Scientist: How does a binder grip a patch of helices and loops that is rich in glycine and proline and carries little charge? The target is a lipoprotein cytochrome c from Desulfuromonadia, with one heme-binding site, and the binder is a nanobody.

Target: MRGLAPVAACMALALAAGCSGGSGAGGGELFATHCAGCHPQGGNTVHPEKTLARARREANGIRTVRDVAAYIRNPGPGMPAFGEAMIPPADALKIGEYVVASFP

Starting nanobody: QVQLQESGGGLVQAGGSLRLSCAASGSIFILLYAGWYRQAPGKEREQVAGIYSDGRTYYADSVKGRFTISRDNDTVYLQMNSLKPEDTAVYYCAAIVPVAALGGRILAYWGQGTQVTVSS

Co-folded model of the target and the binder:
């Protein structure tokens, strides 16, 4: 076997990055999985006025990363609540970071 | 792929009742949320009722006490009693589900709508 032929390891690392469900997943990927189906580009396909735009979410008291993480646990009508089994606390904070950064 | 089909709409006199059904098909095993929405001519679509995976329900104030949302596996119902002319609208169902074929991505689906007409 060719030693550090990490070319295969690079392929494995690419596959490992592709195996990014939950572990090592960044905020963007978490958002794509849990949120973007209803919030494409920060909009809302179910309640069009309830977007993730800063002015809209702040009008509802959703300002900080922690506000976003808390909101997904007990959201308003028409959005499912995301329990910790589905979105663990660390992942909720990553989603919050993504939302605050991506929709300023 | 999830497909939603509404049925049970029609013409009814004020004070009457209708039962709407929303049948889901495809690879749906878990509904995170299902809801009924309505749109009257010249008005924006509004949420009428919702039901969540844990059984909690939501009703708009205009229908509280008259409408009841319920579900049975992959079918969602709206029982509409004491109907009024202002309930006249196209009624749509919506569902929010994780899609296994897409790695569990959560998507929203809409039905095509069913007309409810309440005559005075």
């Amino acid at each position: 076997m060719r030693g550090l032929a990490p070319v295969a390891a690079c392929m494995a690392l690419a596959l490992a990055a592709g195996c990014s469900g939950g572990s090592g997943a960044g905020g963007g990927e978490l958002f794509a999985t849990h949120c973007a189906g209803c919030h494409p580009q920060g909009g809302n396909t179910v309640h069009p006025e309830k977007t993730l735009a800063r002015a809209r979410r702040e009008a509802n008291g959703i300002r900080t990363v922690r506000d976003v993480a808390a909101y997904i646990r007990n959201p308003g009508p028409g959005m499912p609540a995301f329990g910790e089994a589905m979105i663990p606390p660390a992942d909720a904070l990553k989603i919050g970071e993504y939302v605050v950064a991506s929709f300023p | 792929q999830v497909q939603l089909q509404e049925s049970g709409g029609g013409l009814v006199q004020a004070g009457g009742s209708l039962r709407l059904s929303c049948a889901a098909s495809g690879s749906i095993f878990i509904l995170l949320y299902a809801g009924w929405y309505r749109q009257a001519p010249g008005k924006e679509r509004e949420q009428v009722a919702g039901i969540y995976s844990d059984g909690r329900t939501y009703y708009a104030d205009s229908v509280k006490g008259r409408f009841t949302i319920s579900r049975d596996n992959d079918t969602v119902y709206l029982q509409m009693n004491s109907l009024k002319p202002e309930d006249t609208a196209v009624y749509y169902c919506a569902a929010i589900v994780p899609v296994a074929a897409l790695g569990g991505r959560i998507l929203a689906y809409w039905g095509q709508g069913t007309q409810v007409t309440v005559s005075s």

Colleague: The structures are models, so read every effect on binding as computed rather than measured. Numbering runs sequentially along each chain, not by an antibody scheme. Each step changes the binder and is compared with the baseline, the best design so far.

Scientist: Suppose I claim that Y52N with V99D and L107P binds about as well as the starting design.

Colleague: False; predicted binding is far worse. Y52 in CDR2 hydrogen-bonds to the target's G78 backbone and packs against its P80. In CDR3, V99 has no steady contact and L107 only grazes target G37 and C38. The variant has no reliable pose, and no single change can be blamed.

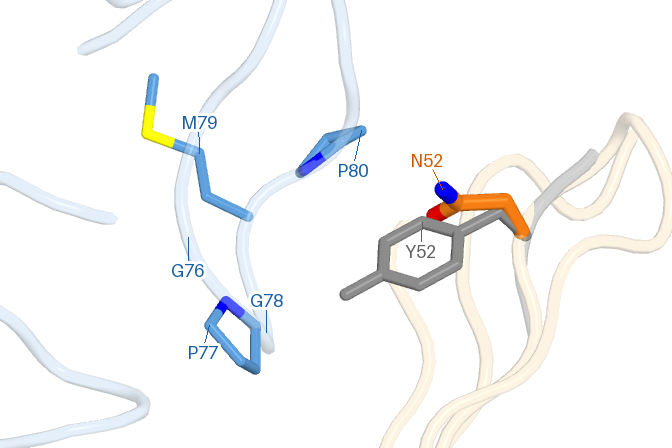
Y52N overlaid on the earlier pose beside target G78 and P80, with the old side chain gray, the new one orange and target residues blue. These views use one predicted model apiece and draw its polar contacts as dashes; the description keeps to bonds found in a majority of the models.

Scientist: True or false: Y52F would boost affinity.

Colleague: False; predicted affinity goes down. Phenylalanine rests against target P77 and P80 but lacks the hydroxyl that bonds to the G78 backbone. That suggests the polar contact is worth having.

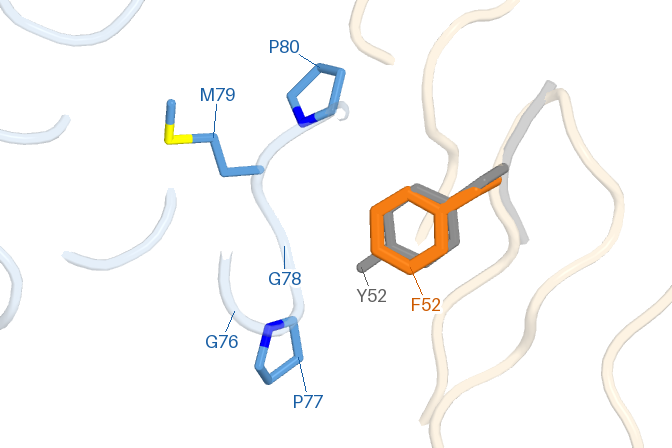
Y52F with target P77, G78 and P80.

Scientist: How do I96L, I106H and L107S together look?

Colleague: Poor; modeled binding deteriorates sharply. In CDR3, I96 lies against target C38 and P80, while I106 touches target H34 and F82 and pairs backbone to backbone with T33. No dependable pose remains. Disturbed hydrophobic packing is a plausible cause, but the changes are not separated.

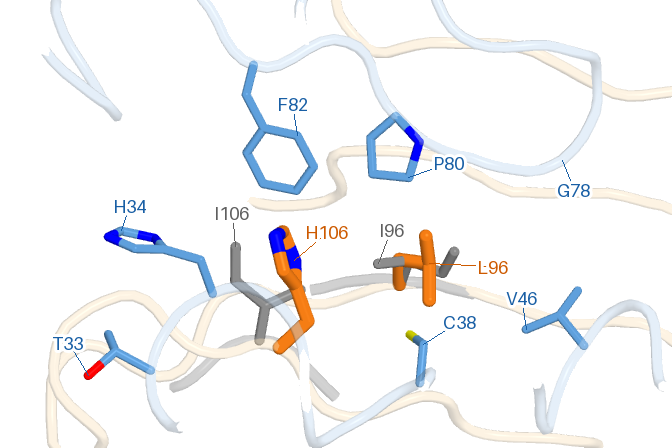
I106H and I96L overlaid on the earlier pose, near target H34, C38, P80 and F82.

Scientist: Evaluate Y58R, I106P and L107K against the baseline.

Colleague: The variant is predicted to underperform badly. Y58 in CDR2 normally covers target P77. Proline at binder position 106 has no backbone NH and restricts the loop, which could upset the pairing with target T33. With no settled pose, that is conjecture.

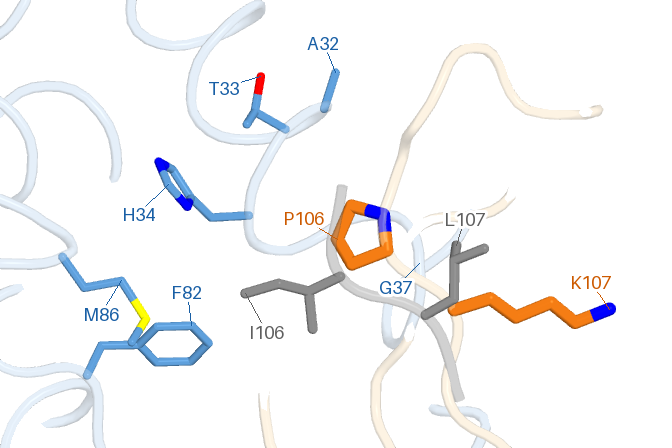
I106P and L107K near target T33, H34, G37 and F82.

Scientist: Does Y33H make it bind better?

Colleague: No, it is predicted to bind much worse. Y33 in CDR1 sits against target G78 and P80, and with histidine the model cannot place the binder reliably. A smaller, more polar ring may suit that surface poorly.

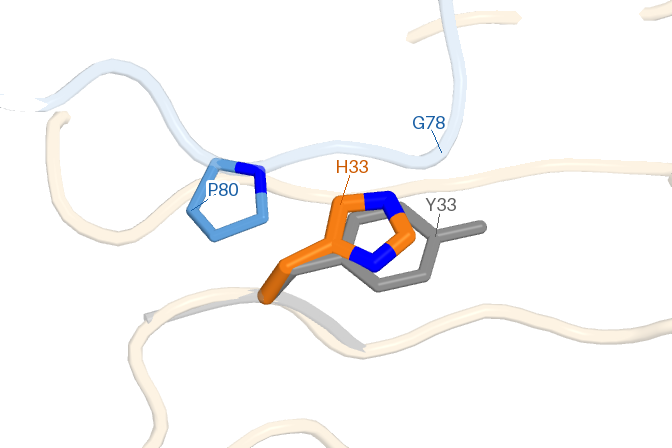
Y33H overlaid on the earlier pose beside target G78 and P80.

Scientist: Does combining Y33W, Y52E and R105Y impair binding?

Colleague: Yes, predicted binding is severely impaired. Both binder tyrosines touching target P80 are replaced, as is CDR3's R105, which skims target A32 and T33. No convincing pose emerges. Extra bulk or a negative charge near backbone carbonyls could each hurt.

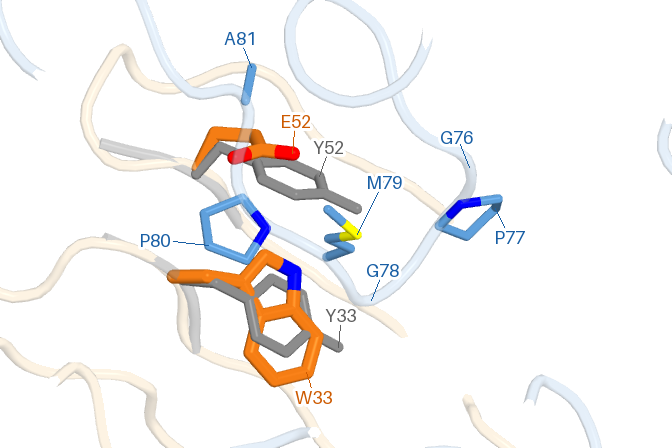
Y52E and Y33W overlaid on the earlier pose, along target G76 to A81.

Scientist: My claim is that Y58V, I96T and I106H together match the baseline.

Colleague: False; the variant is expected to bind far worse. The original side chains cover target P77, C38, P80, H34 and F82. Their replacements are smaller or more polar and leave the pose uncertain, so individual effects are unknown.

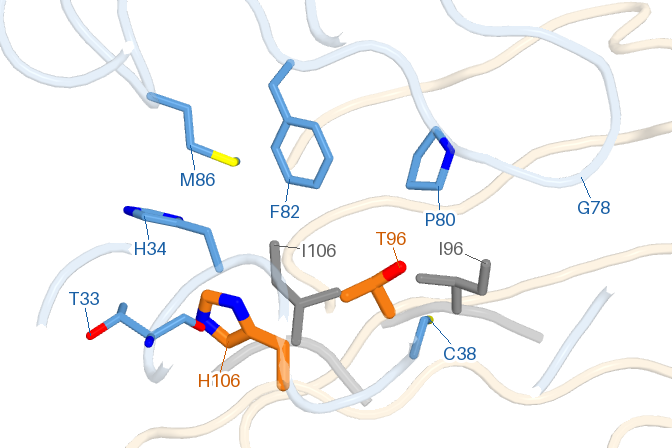
I106H and I96T near target H34, C38, P80 and F82.

Scientist: True or false: Y33Q would raise affinity.

Colleague: False; computed affinity drops steeply. The ring against target G78 and P80 gives way to a flexible amide, and the pose becomes unreliable. Taken with histidine, this suggests the position needs a substantial nonpolar surface.

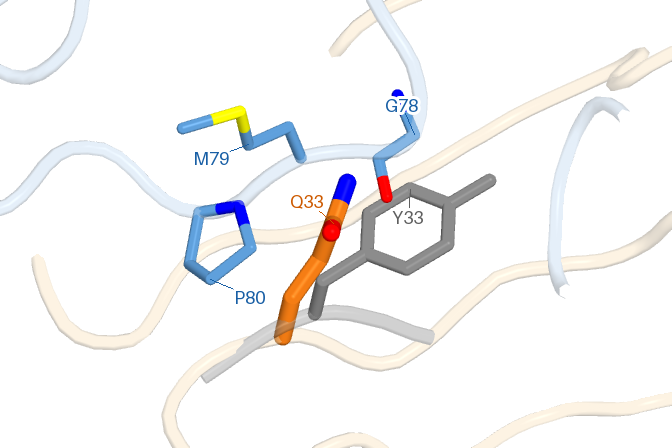
Y33Q beside target G78, M79 and P80.

Scientist: How does R105Y look alone?

Colleague: Poor; predicted binding falls a long way. Tyrosine packs against target A32 and T33, which arginine only brushes, so the contacts do not explain the loss. More contact is no guarantee of a better design.

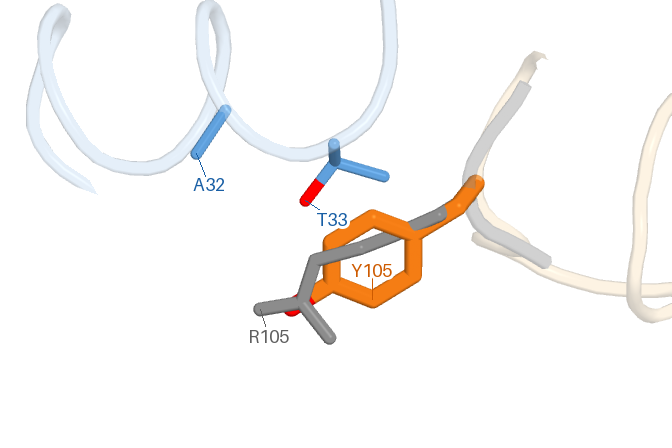
R105Y beside target A32 and T33.

Scientist: Evaluate A108P against the baseline.

Colleague: It probably outperforms it, by the prediction, and becomes the new baseline. A108 in CDR3 lightly touches target G37, C38, T45 and V46, whereas proline sits firmly on G37 and C38. Its compact ring may fill that space while stiffening the binder's loop.

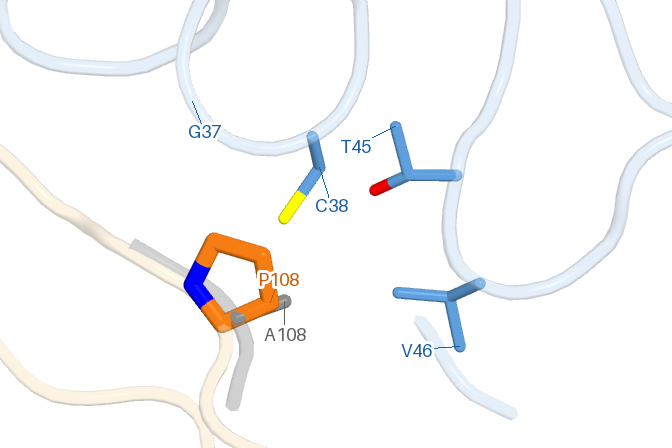
A108P with target G37, C38, T45 and V46.

Scientist: Does P98T improve binding?

Colleague: No, modeled binding is worse. P98 in CDR3 has no steady target contact, and threonine gains only a glancing one with target M86. Proline may help indirectly, by holding the loop's shape.

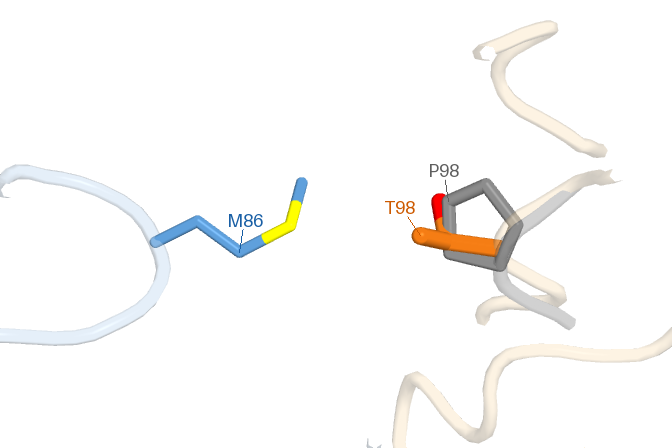
P98T near target M86.

Scientist: Do S53G, L102R and P108A together impair binding?

Colleague: Yes, predicted binding suffers. Binder positions 53 in CDR2 and 102 in CDR3 make no steady contact before or after. Restoring alanine gives up proline's packing on target G37 and C38, which fits the earlier gain, though the other changes may contribute.

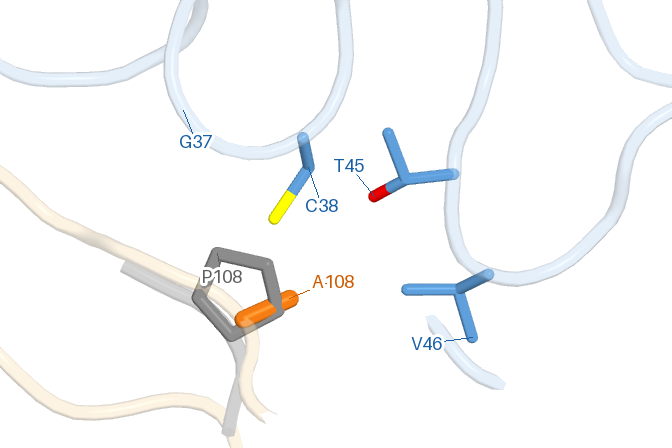
P108A with target G37, C38, T45 and V46.

Scientist: I claim the L31I variant and the baseline bind about equally.

Colleague: False; the variant is predicted to bind better and becomes the baseline. Neither side chain at this CDR1 position holds a target contact, so the effect looks indirect. Binder Y33 gains a hydrogen bond to the target's G78 backbone and packing on M79, and framework Q47 gains a hydrogen bond to target H47. Binder Y52 leaves target G78 and P80, bonding instead to the backbone of P75 and G76.

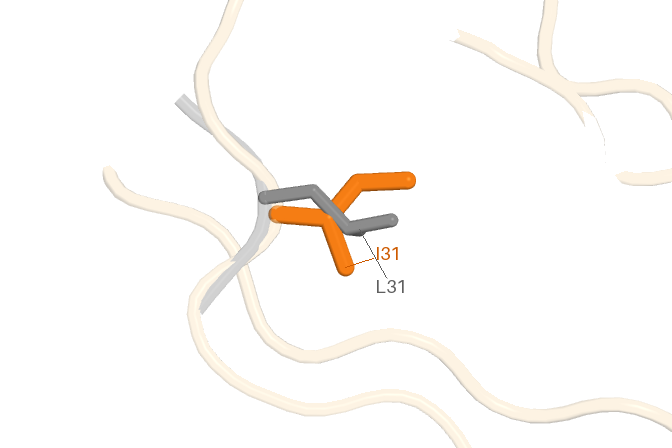
L31I, with no target residue close enough to draw.

Scientist: True or false: I30T would boost affinity.

Colleague: False; predicted affinity stays level, and the baseline stands. This CDR1 position has no steady target contact with either residue. Binder R105 picks up a hydrogen bond to the target's A32 backbone, without evident benefit.

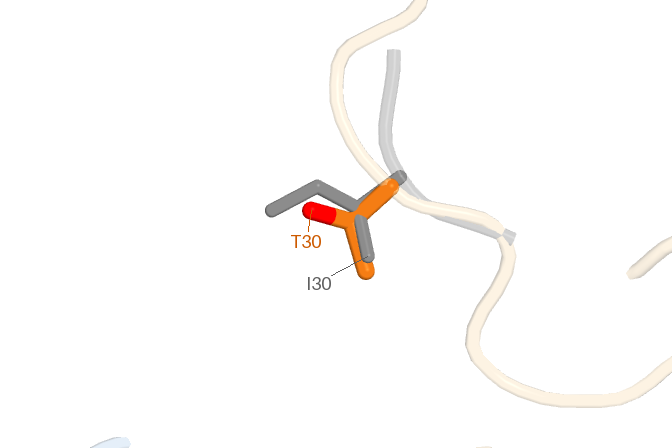
I30T, with no target residue within drawing range.

Scientist: How do Y52I, G103V and I106V look together?

Colleague: Poor; computed binding deteriorates greatly. Isoleucine at 52 loses the bonds to target P75 and G76. V106 keeps target F82 but loses H34 and the T33 pairing, while CDR3 position 103 shifts from grazing T33 to grazing H34. Binder L32 and Y33 also lose contacts. New ones, from binder Y37 to target V46 and binder G104 to target H34, apparently cannot compensate.

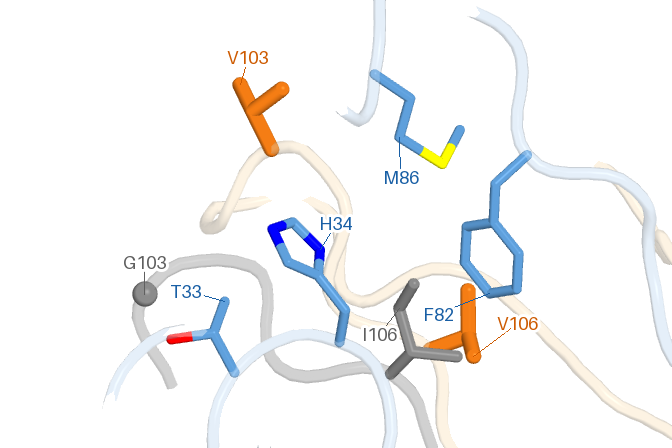
I106V and G103V near target T33, H34 and F82.

Scientist: Evaluate I30T, Y52Q and L107F against the baseline.

Colleague: The prediction puts this variant ahead, so all three carry forward. Q52 trades tyrosine's bonds to target P75 and G76 for bonds to the M79 and A81 backbone, and packs on P80 and A81. An amide can both donate and accept hydrogen bonds, which suits exposed backbone. F107 lies against target G37, which leucine only skims. T30 still has no steady contact and is neutral alone, so the gain probably comes from one or both of the others.

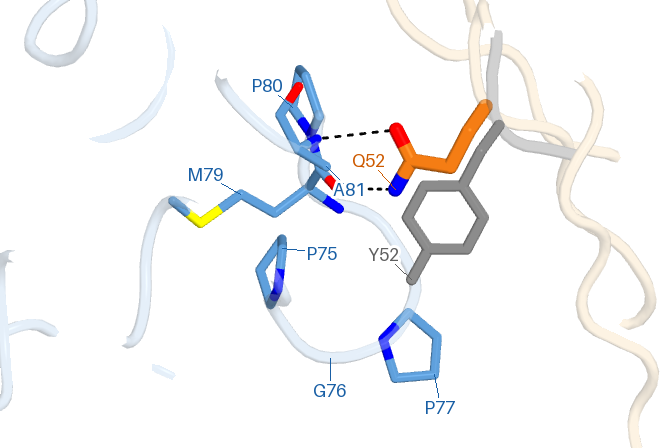
Y52Q with target P75, G76, M79, P80 and A81.

Scientist: Does P108L make it bind better?

Colleague: No, predicted binding is much worse. Proline covers target G37, C38 and V46, while leucine keeps V46 and moves toward T45. In the binder's framework, Y37 loses its hydrogen bond and packing with target H47, and W110 loses target V46. The larger side chain may push this edge of the interface apart.

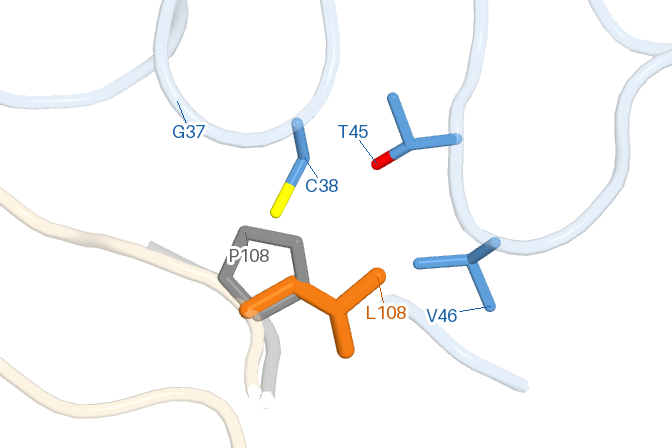
P108L with target G37, C38, T45 and V46.

Scientist: Does Y33L impair binding?

Colleague: No; modeled binding is left intact, and the baseline keeps tyrosine. Leucine loses the hydrogen bond to target G78 but still packs on G78, M79 and P80. Nonpolar coverage seems to matter more here than aromaticity or the hydroxyl, although histidine and glutamine are judged on an earlier baseline.

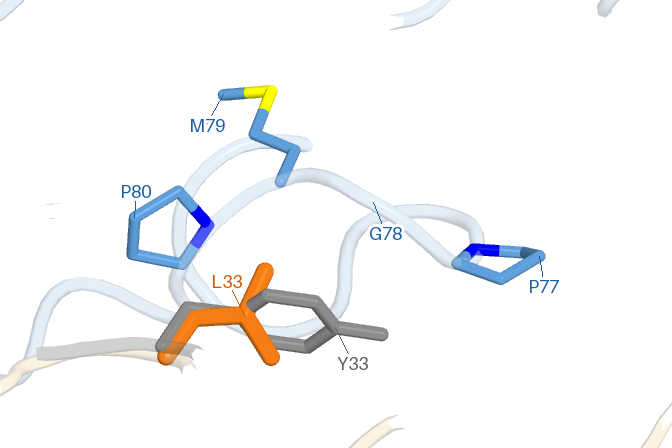
Y33L beside target G78, M79 and P80.

Scientist: Which design comes out best overall?

Colleague: The one carrying I30T, L31I, Y52Q, L107F and A108P. It is predicted to bind far better than the start, with a confidently modeled interface.

Final nanobody: QVQLQESGGGLVQAGGSLRLSCAASGSIFTILYAGWYRQAPGKEREQVAGIQSDGRTYYADSVKGRFTISRDNDTVYLQMNSLKPEDTAVYYCAAIVPVAALGGRIFPYWGQGTQVTVSS

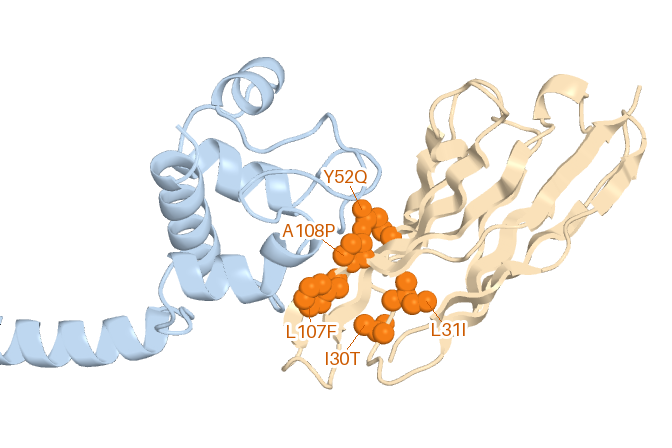
The whole final complex, with the target pale blue, the binder pale orange and side chains that differ from the start as orange spheres.

Scientist: So what does this target want from a binder?

Colleague: The predictions favor nonpolar cover around target P80, supplied by binder L32, Y33 and I96, with tyrosine or leucine serving at 33. Binder position 52 appears to want a side chain that can hydrogen-bond to the same loop's backbone, as glutamine does. Nearby, binder Y58 covers target P77 and R56 bonds to target N74.

On the helical side, the favored design keeps I106 against target H34 and F82 with its backbone paired to T33, F107 over target G37, and a compact proline at 108. Framework Y37, Q47 and W110 hold target H47 and V46. Away from the contacts, isoleucine at 31 and proline at 98 seem to support the fit.

The predictions argue against histidine or glutamine at 33, phenylalanine at 52, tyrosine at 105 and leucine at 108. Every variant replacing I96 or I106 also fares badly in the models, though always alongside other changes, so keeping both is the cautious choice.